The target is the CRISPR type III-B/RAMP module-associated protein Cmr5, from Thermodesulfobacteriota: MPNLEQERAAYAWGCVQERDICTTDYVKLSKSAPALVMGNGLMQTLAFFKSKNKDHHNNLNLHIMNWLAQRFLGRQTTDFHQIMNFLHGKDSSVYRLATEETMELLRWIRQFAAAVNDSGE

The starting binder is a 119-residue nanobody: QVQLAETGGGLVQPGGARTLSCAASESISNAYGMGWYRQAPGKPRELVAEIKLSGRARYGDSLKGRFTISRDNAANTVNLQMNNLAPEDTALYYCNALMFPGPSIRRYWGQGTQVTVSS

Predicted starting complex, target first:
């Protein structure tokens, strides 16, 4: 059975396969997103991307939120209001775990997004 | 699996109007983009309209000004308003969504709804 790291990497690989989604702007955002999460927090980062409402912000936001849905909600997908209600209503240990999962996902996304674009994709 | 269901097709007279609706089995807030394609007999499938989560829309080259795509989050539908229909608009119209309801991003297609423009 695949371990969590393998599942996370496979999910991240799936995130970057579509050219309309993994754009140059998406790659740039994926490089800065870890610092935003660490500096501003997970909820504030998701809200910021939502408020920016550019395609690459929305795309990365969906990638993060859907991973958290798989990990914590028993669902394949979610929406912004549902994930924010989940994060708002949980104790600090669950919130910290969600933040750690997001940071580990972003590490894979950043690496894979850069690799796909470096190959001329 | 995401299921997309088109409604609103049928027979319409030249110059008429019609609204197509696409209902999704998943929240359309989970779609990276949704849109409409069409295929007339003997022709390749072509883009009619696409709308992103941002509300940014794009249209096929010959359809500008006559067709409008919109999202209805409350109804969980993506709608296509078609005005001033002509015989060349006769086609099978497909809803399309780019979504992530499993381990990877996939394009999903409805079964299509026929729009026929004739007197």
């Amino acid at each position: 059975m695949p371990n969590l790291e393998q599942e996370r990497a496979a999910y991240a690989w799936g995130c970057v396969q579509e050219r309309d989604i993994c754009t140059t702007d998406y790659v740039k955002l994926s490089k800065s997103a870890p610092a935003l999460v660490m500096g501003n927090g997970l909820m504030q980062t998701l809200a910021f991307f939502k408020s920016k409402n550019k395609d690459h912000h929305n795309n990365l936001n969906l990638h993060i939120m859907n991973w958290l849905a798989q990990r914590f909600l028993g669902r394949q997908t979610t929406d912004f209001h549902q994930i924010m209600n989940f994060l708002h209503g949980k104790d600090s240990s669950v919130y910290r775990l969600a933040t750690e999962e997001t940071m580990e996902l972003l590490r894979w996304i950043r690496q894979f997004a850069a690799a796909v674009n470096d190959s001329g994709e | 699996q995401v299921q997309l269901a088109e409604t609103g097709g049928g027979l319409v007279q030249p110059g008429g109007a019609r609204t197509l609706s696409c209902a999704a089995s998943e929240s359309i807030s989970n779609a990276y983009g949704m849109g409409w394609y069409r295929q007339a007999p003997g022709k390749p499938r072509e883009l009619v309209a696409e709308i992103k989560l941002s509300g940014r829309a794009r249209y096929g080259d010959s359809l500008k000004g006559r067709f409008t795509i919109s999202r209805d989050n409350a109804a969980n539908t993506v709608n296509l308003q078609m005005n001033n229909l002509a015989p060349e608009d006769t086609a099978l119209y497909y809803c399309n969504a780019l979504m992530f309801p499993g381990p990877s991003i996939r394009r999903y297609w409805g079964q299509g709804t026929q729009v026929t423009v004739s007197s």

The site spans helices of Cmr5 and neighbouring loops. The nanobody's CDR1 lies against target Ile21, Asn59, Leu62 and His63, CDR2 meets a polar stretch around Asn53 and Asp55, and CDR3 covers Tyr11 and Cys15. Numbering is sequential along each chain, with no antibody scheme. Every structure and effect on binding here is computed, not measured.

Q: Does the CDR3 substitution P103L improve, impair or maintain binding?

A: It is predicted to improve it, and this design becomes the running best. Pro103 only grazes the target, whereas leucine rests against target Tyr11, although binder Phe100 loses contact with target His63. The benefit could come from the new packing or from releasing proline's constraint on the backbone.

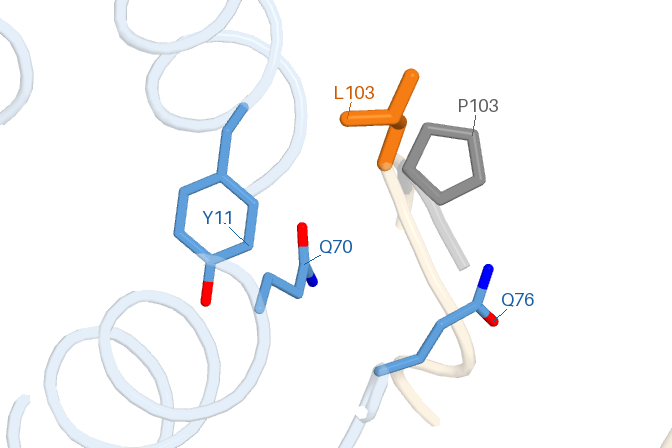
P103L near target Tyr11, Gln70 and Gln76, with the old side chain gray, the new one orange and target residues blue. The close-ups each come from a single predicted structure, whose polar contacts are dashed; only those that persist from model to model count as bonds in the text.

Q: How is binding affected by S54H, in CDR2?

A: Very negatively, in the prediction, so serine stays. Ser54 nestles against target Asn53, with a backbone hydrogen bond there and another hydrogen bond to Asp55. Histidine yields no reliable model of the complex, perhaps because its ring is too large for this polar niche.

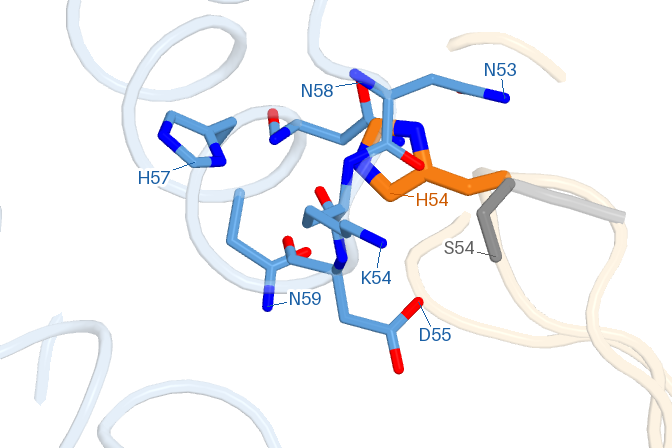
S54H, overlaid on the earlier pose, near target Asn53, Lys54 and Asp55.

Q: With S54K, is binding tightened or loosened?

A: Greatly loosened, by the look of the model. Lysine might seem a natural partner for target Asp55, but the nanobody finds no convincing placement. A long, flexible side chain presumably cannot reproduce serine's short-range hydrogen bonding.

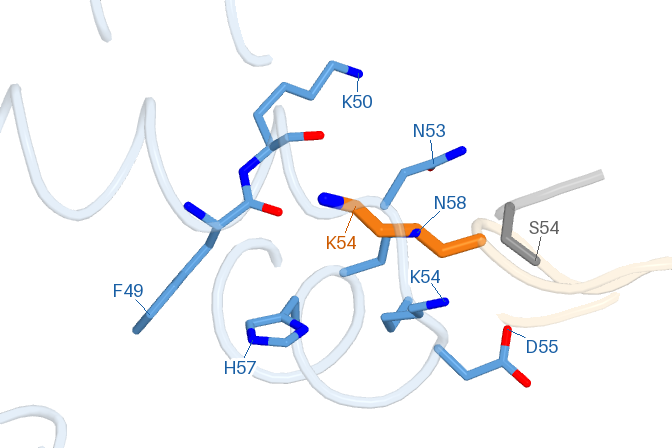
S54K, overlaid on the earlier pose, near target Lys50, Asn53 and Asp55.

Q: Would you expect Y32W, in CDR1, to improve, impair or maintain binding?

A: It is predicted to impair it severely. Tyr32 sits among target Ile21, Asn59, Leu62 and His63, and hydrogen-bonds to that histidine. With tryptophan the binding geometry becomes uncertain, suggesting that a double ring does not fit this space.

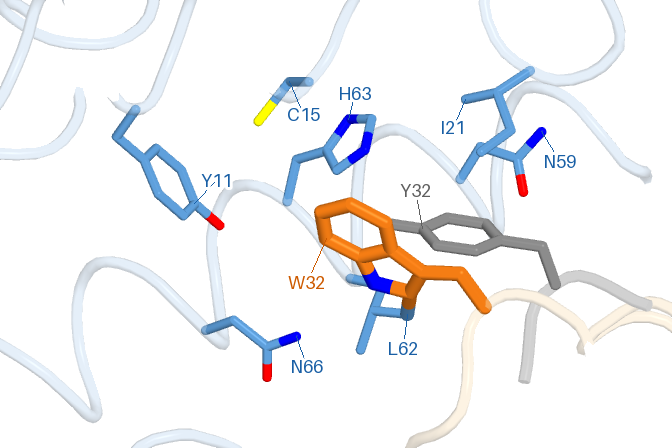
Y32W among target Ile21, Asn59, Leu62 and His63.

Q: What does K52Y, in CDR2, do to binding?

A: Predicted binding falls sharply. Lys52 lies against target Asp55, which tyrosine hardly reaches. The nanobody shifts, and packing is lost between binder Ser54 and target Asn53, and between binder Leu98 and target Ile21. A positive charge probably suits this acidic neighbourhood better than a neutral ring.

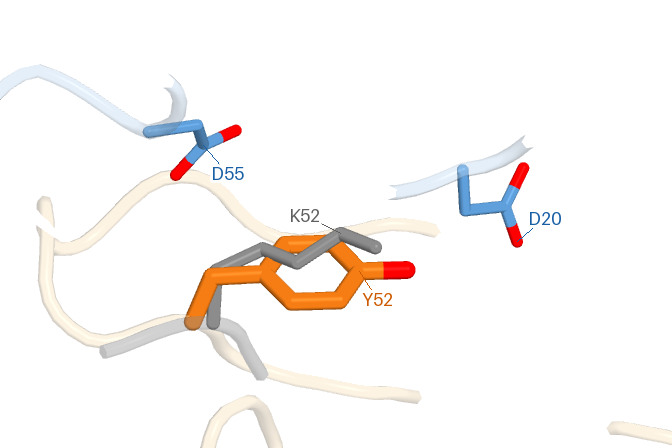
K52Y beside target Asp20 and Asp55.

Q: Does S29W, in CDR1, tighten or loosen binding?

A: It loosens modelled binding greatly. Ser29 only brushes target Leu62 and Asp79, yet tryptophan leaves the complex without a dependable arrangement. Light contact need not mean there is room to grow.

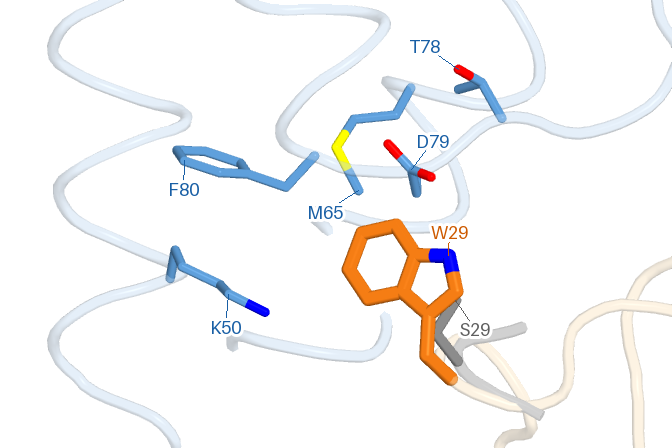
S29W, overlaid on the earlier pose, near target Thr78, Asp79 and Phe80.

Q: Is S29Y likely to improve, impair or maintain binding?

A: A large impairment is predicted. Tyrosine retains a hydroxyl group, but no trustworthy complex emerges to show what replaces serine's light contacts. The bulk of the ring may be the obstacle.

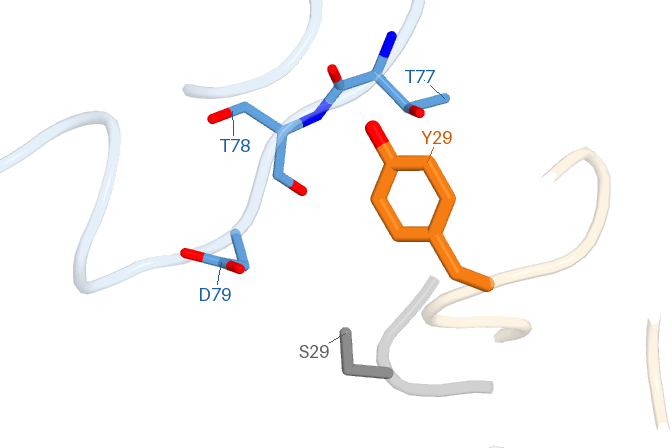
S29Y, overlaid on the earlier pose, near target Thr77, Thr78 and Asp79.

Q: How does binding respond to Y32I, in CDR1?

A: Very negatively, as computed, and the nanobody cannot be placed with confidence. Isoleucine is hydrophobic, but its short, branched shape probably cannot span target Ile21, Asn59, Leu62 and His63 as the flat ring does.

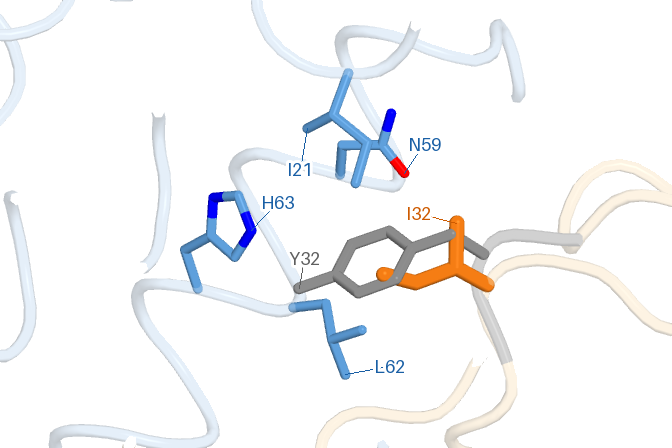
Y32I among target Ile21, Asn59, Leu62 and His63.

Q: With S29F, is the hold on the target tighter or looser?

A: Much looser, the prediction says. Serine's glancing contacts again give way to an uncertain complex. All three aromatic replacements fare badly, which suggests that the loop or the adjacent target surface needs something small here.

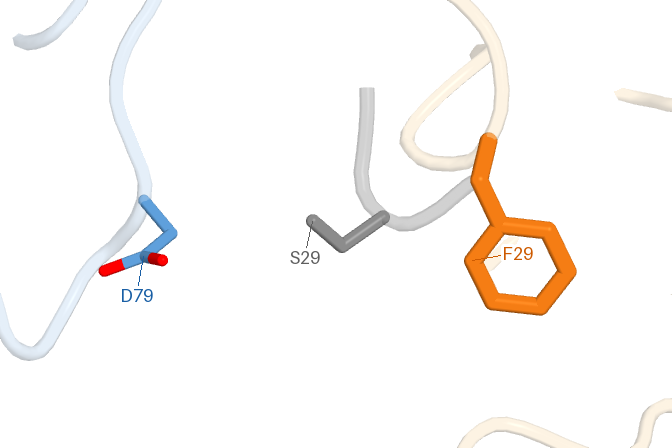
S29F, overlaid on the earlier pose, near target Asp79.

Q: Does F100Y, in CDR3, improve, impair or maintain binding?

A: It is expected to impair it. Phe100 touches target Tyr11, Gly14 and Cys15, while tyrosine keeps only Tyr11. The added hydroxyl may be hard to accommodate against this helix without a hydrogen-bond partner.

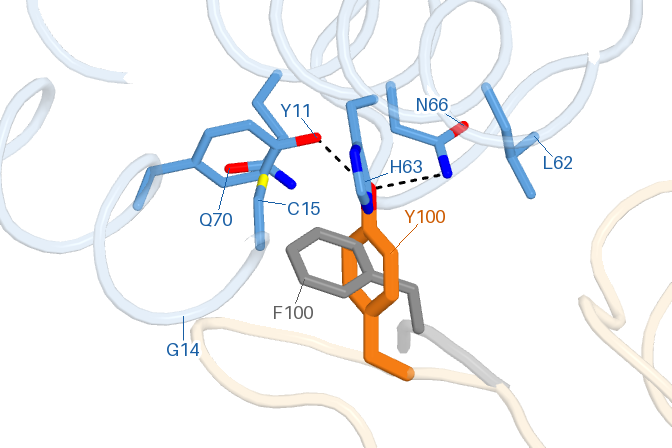
F100Y near target Tyr11, Gly14 and Cys15.

Q: How is binding affected by Y32N, in CDR1?

A: Very negatively, according to the model. Asparagine still touches target Ile21 and hydrogen-bonds to Asn59, but gives up Leu62 and His63. A new backbone hydrogen bond from binder Gly102 to target Gln70 also appears. These polar links apparently cannot make up for the ring's broad packing.

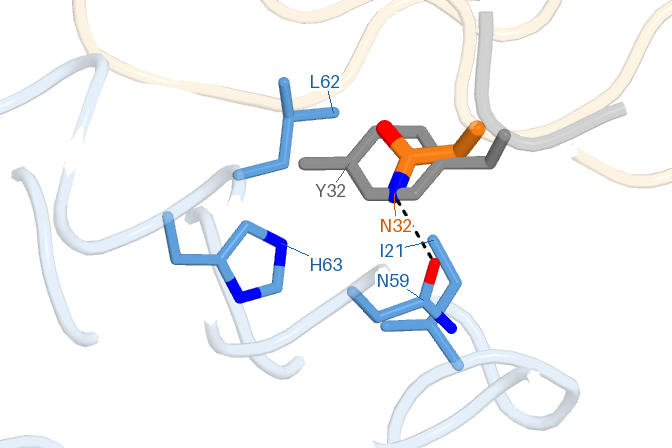
Y32N among target Ile21, Asn59, Leu62 and His63.

Q: With L103A, in CDR3, is binding tightened or loosened?

A: Seemingly neither: predicted binding is about the same, and the running best keeps leucine. Alanine loses the packing against target Tyr11 and merely skims Gly14. That hints that the first step's gain owes more to removing proline than to leucine's contact.

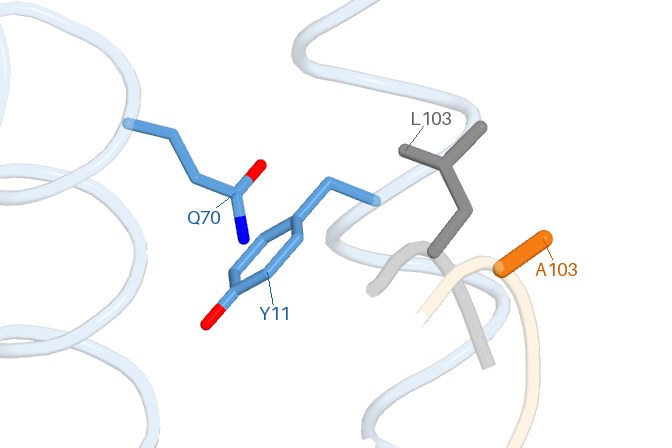
L103A near target Tyr11 and Gln70.

Q: Should F100W improve, impair or maintain binding?

A: It impairs computed binding, so phenylalanine stays. Tryptophan keeps the contacts with target Tyr11, Gly14 and Cys15 and adds Asn66. The contacts alone do not explain the decline.

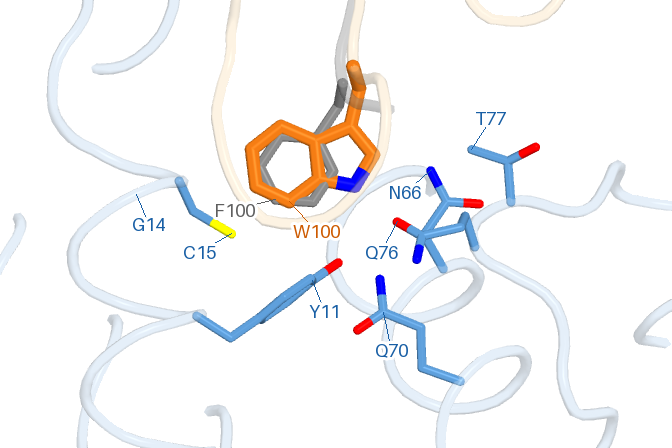
F100W near target Tyr11, Gly14, Cys15 and Asn66.

Q: What happens to binding with S54Y, in CDR2?

A: It is predicted to suffer badly. Tyrosine leans on target Lys50 and Asn58, abandoning serine's hydrogen bonds to Asn53 and Asp55. Binder Arg56 gains a hydrogen bond to the backbone of target Asn53, apparently too little to compensate. As with histidine and lysine, added bulk and lost hydrogen bonding are both plausible causes.

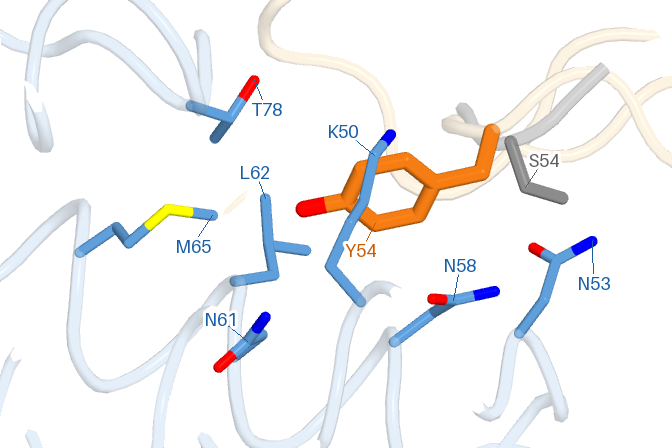
S54Y, with the old binder overlaid on the new pose, near target Lys50, Asn53 and Asn58.

Q: Does P101G, in CDR3, tighten or loosen binding?

A: It tightens predicted binding greatly, and this step gives the new running best. Pro101 scarcely meets target Gln76, and glycine makes no lasting contact, so the effect looks indirect. Binder Lys52 gains a salt bridge to target Asp20, binder Asn30 a hydrogen bond to target Thr78, and binder Phe100 renewed packing on target His63. Meanwhile, binder Asn30, Phe100 and Ile105 lose packing on target Thr77, Cys15 and Glu18, respectively. A more flexible CDR3 may let all three loops settle more favorably.

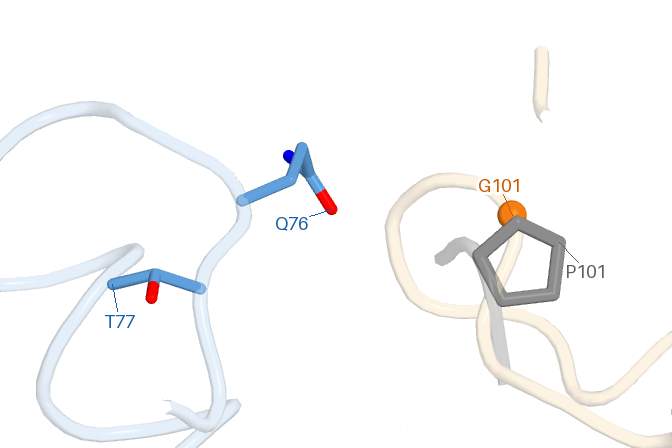
P101G near target Gln76 and Thr77.

Q: How is binding affected by Y32F, in CDR1?

A: Positively, in the prediction, and the substitution is kept. Phenylalanine preserves the packing on target Ile21, Asn59, Leu62 and His63 without the hydrogen bond to His63. Elsewhere, binder Ser54 gains contact with target Lys54, and binder Gly102 loses a backbone hydrogen bond to target Gln76. Taken with the tryptophan, isoleucine and asparagine results, this suggests that the single ring matters and the hydroxyl is dispensable.

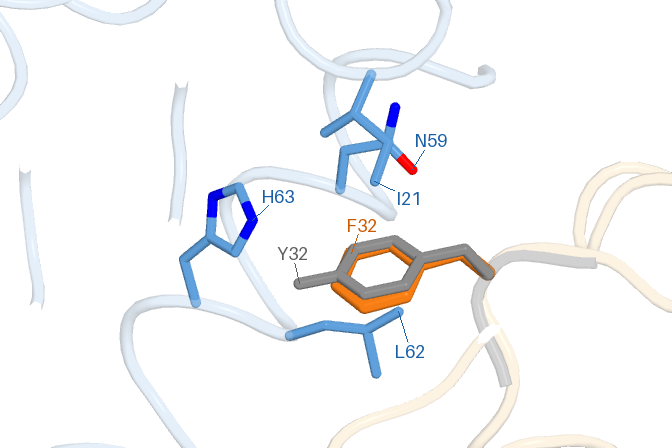
Y32F among target Ile21, Asn59, Leu62 and His63.

The best design overall carries Y32F, P101G and P103L, and is predicted to bind far better than the starting nanobody: QVQLAETGGGLVQPGGARTLSCAASESISNAFGMGWYRQAPGKPRELVAEIKLSGRARYGDSLKGRFTISRDNAANTVNLQMNNLAPEDTALYYCNALMFGGLSIRRYWGQGTQVTVSS

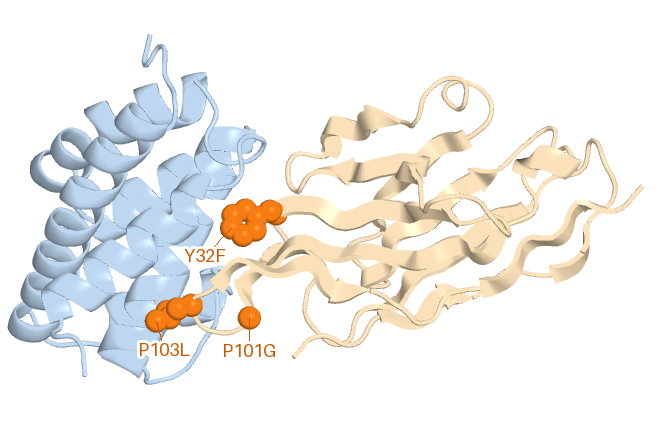
The whole final complex, with the target pale blue, the binder pale orange and the side chains changed by Y32F, P101G and P103L as orange spheres.

So what does Cmr5 want from a binder? In the confidently modelled final complex, plain phenyl rings lie against its helices, and the predictions favor them over every alternative tried. Binder Phe32 covers target Ile21, Asn59, Leu62 and His63, while binder Phe100 meets target Tyr11, His63 and Asn66. Aliphatic side chains extend this packing, with binder Leu98 and Ile105 on target Ile21, and binder Leu103 on target Tyr11, Trp67 and Gln70.

On the polar side, the predictions favor a small hydrogen-bonding serine at binder position 54, beside target Asn53 and Asp55, and lysine over tyrosine at 52, paired with target Asp20. Binder Arg56 adds a salt bridge to target Asp55, though no step tests it. In CDR3, they favor replacing the prolines, with glycine at 101 and leucine at 103, where alanine does about as well when tried. They count against aromatic bulk at binder position 29, large side chains at 54, a double ring or no ring at 32, and tyrosine or tryptophan at 100.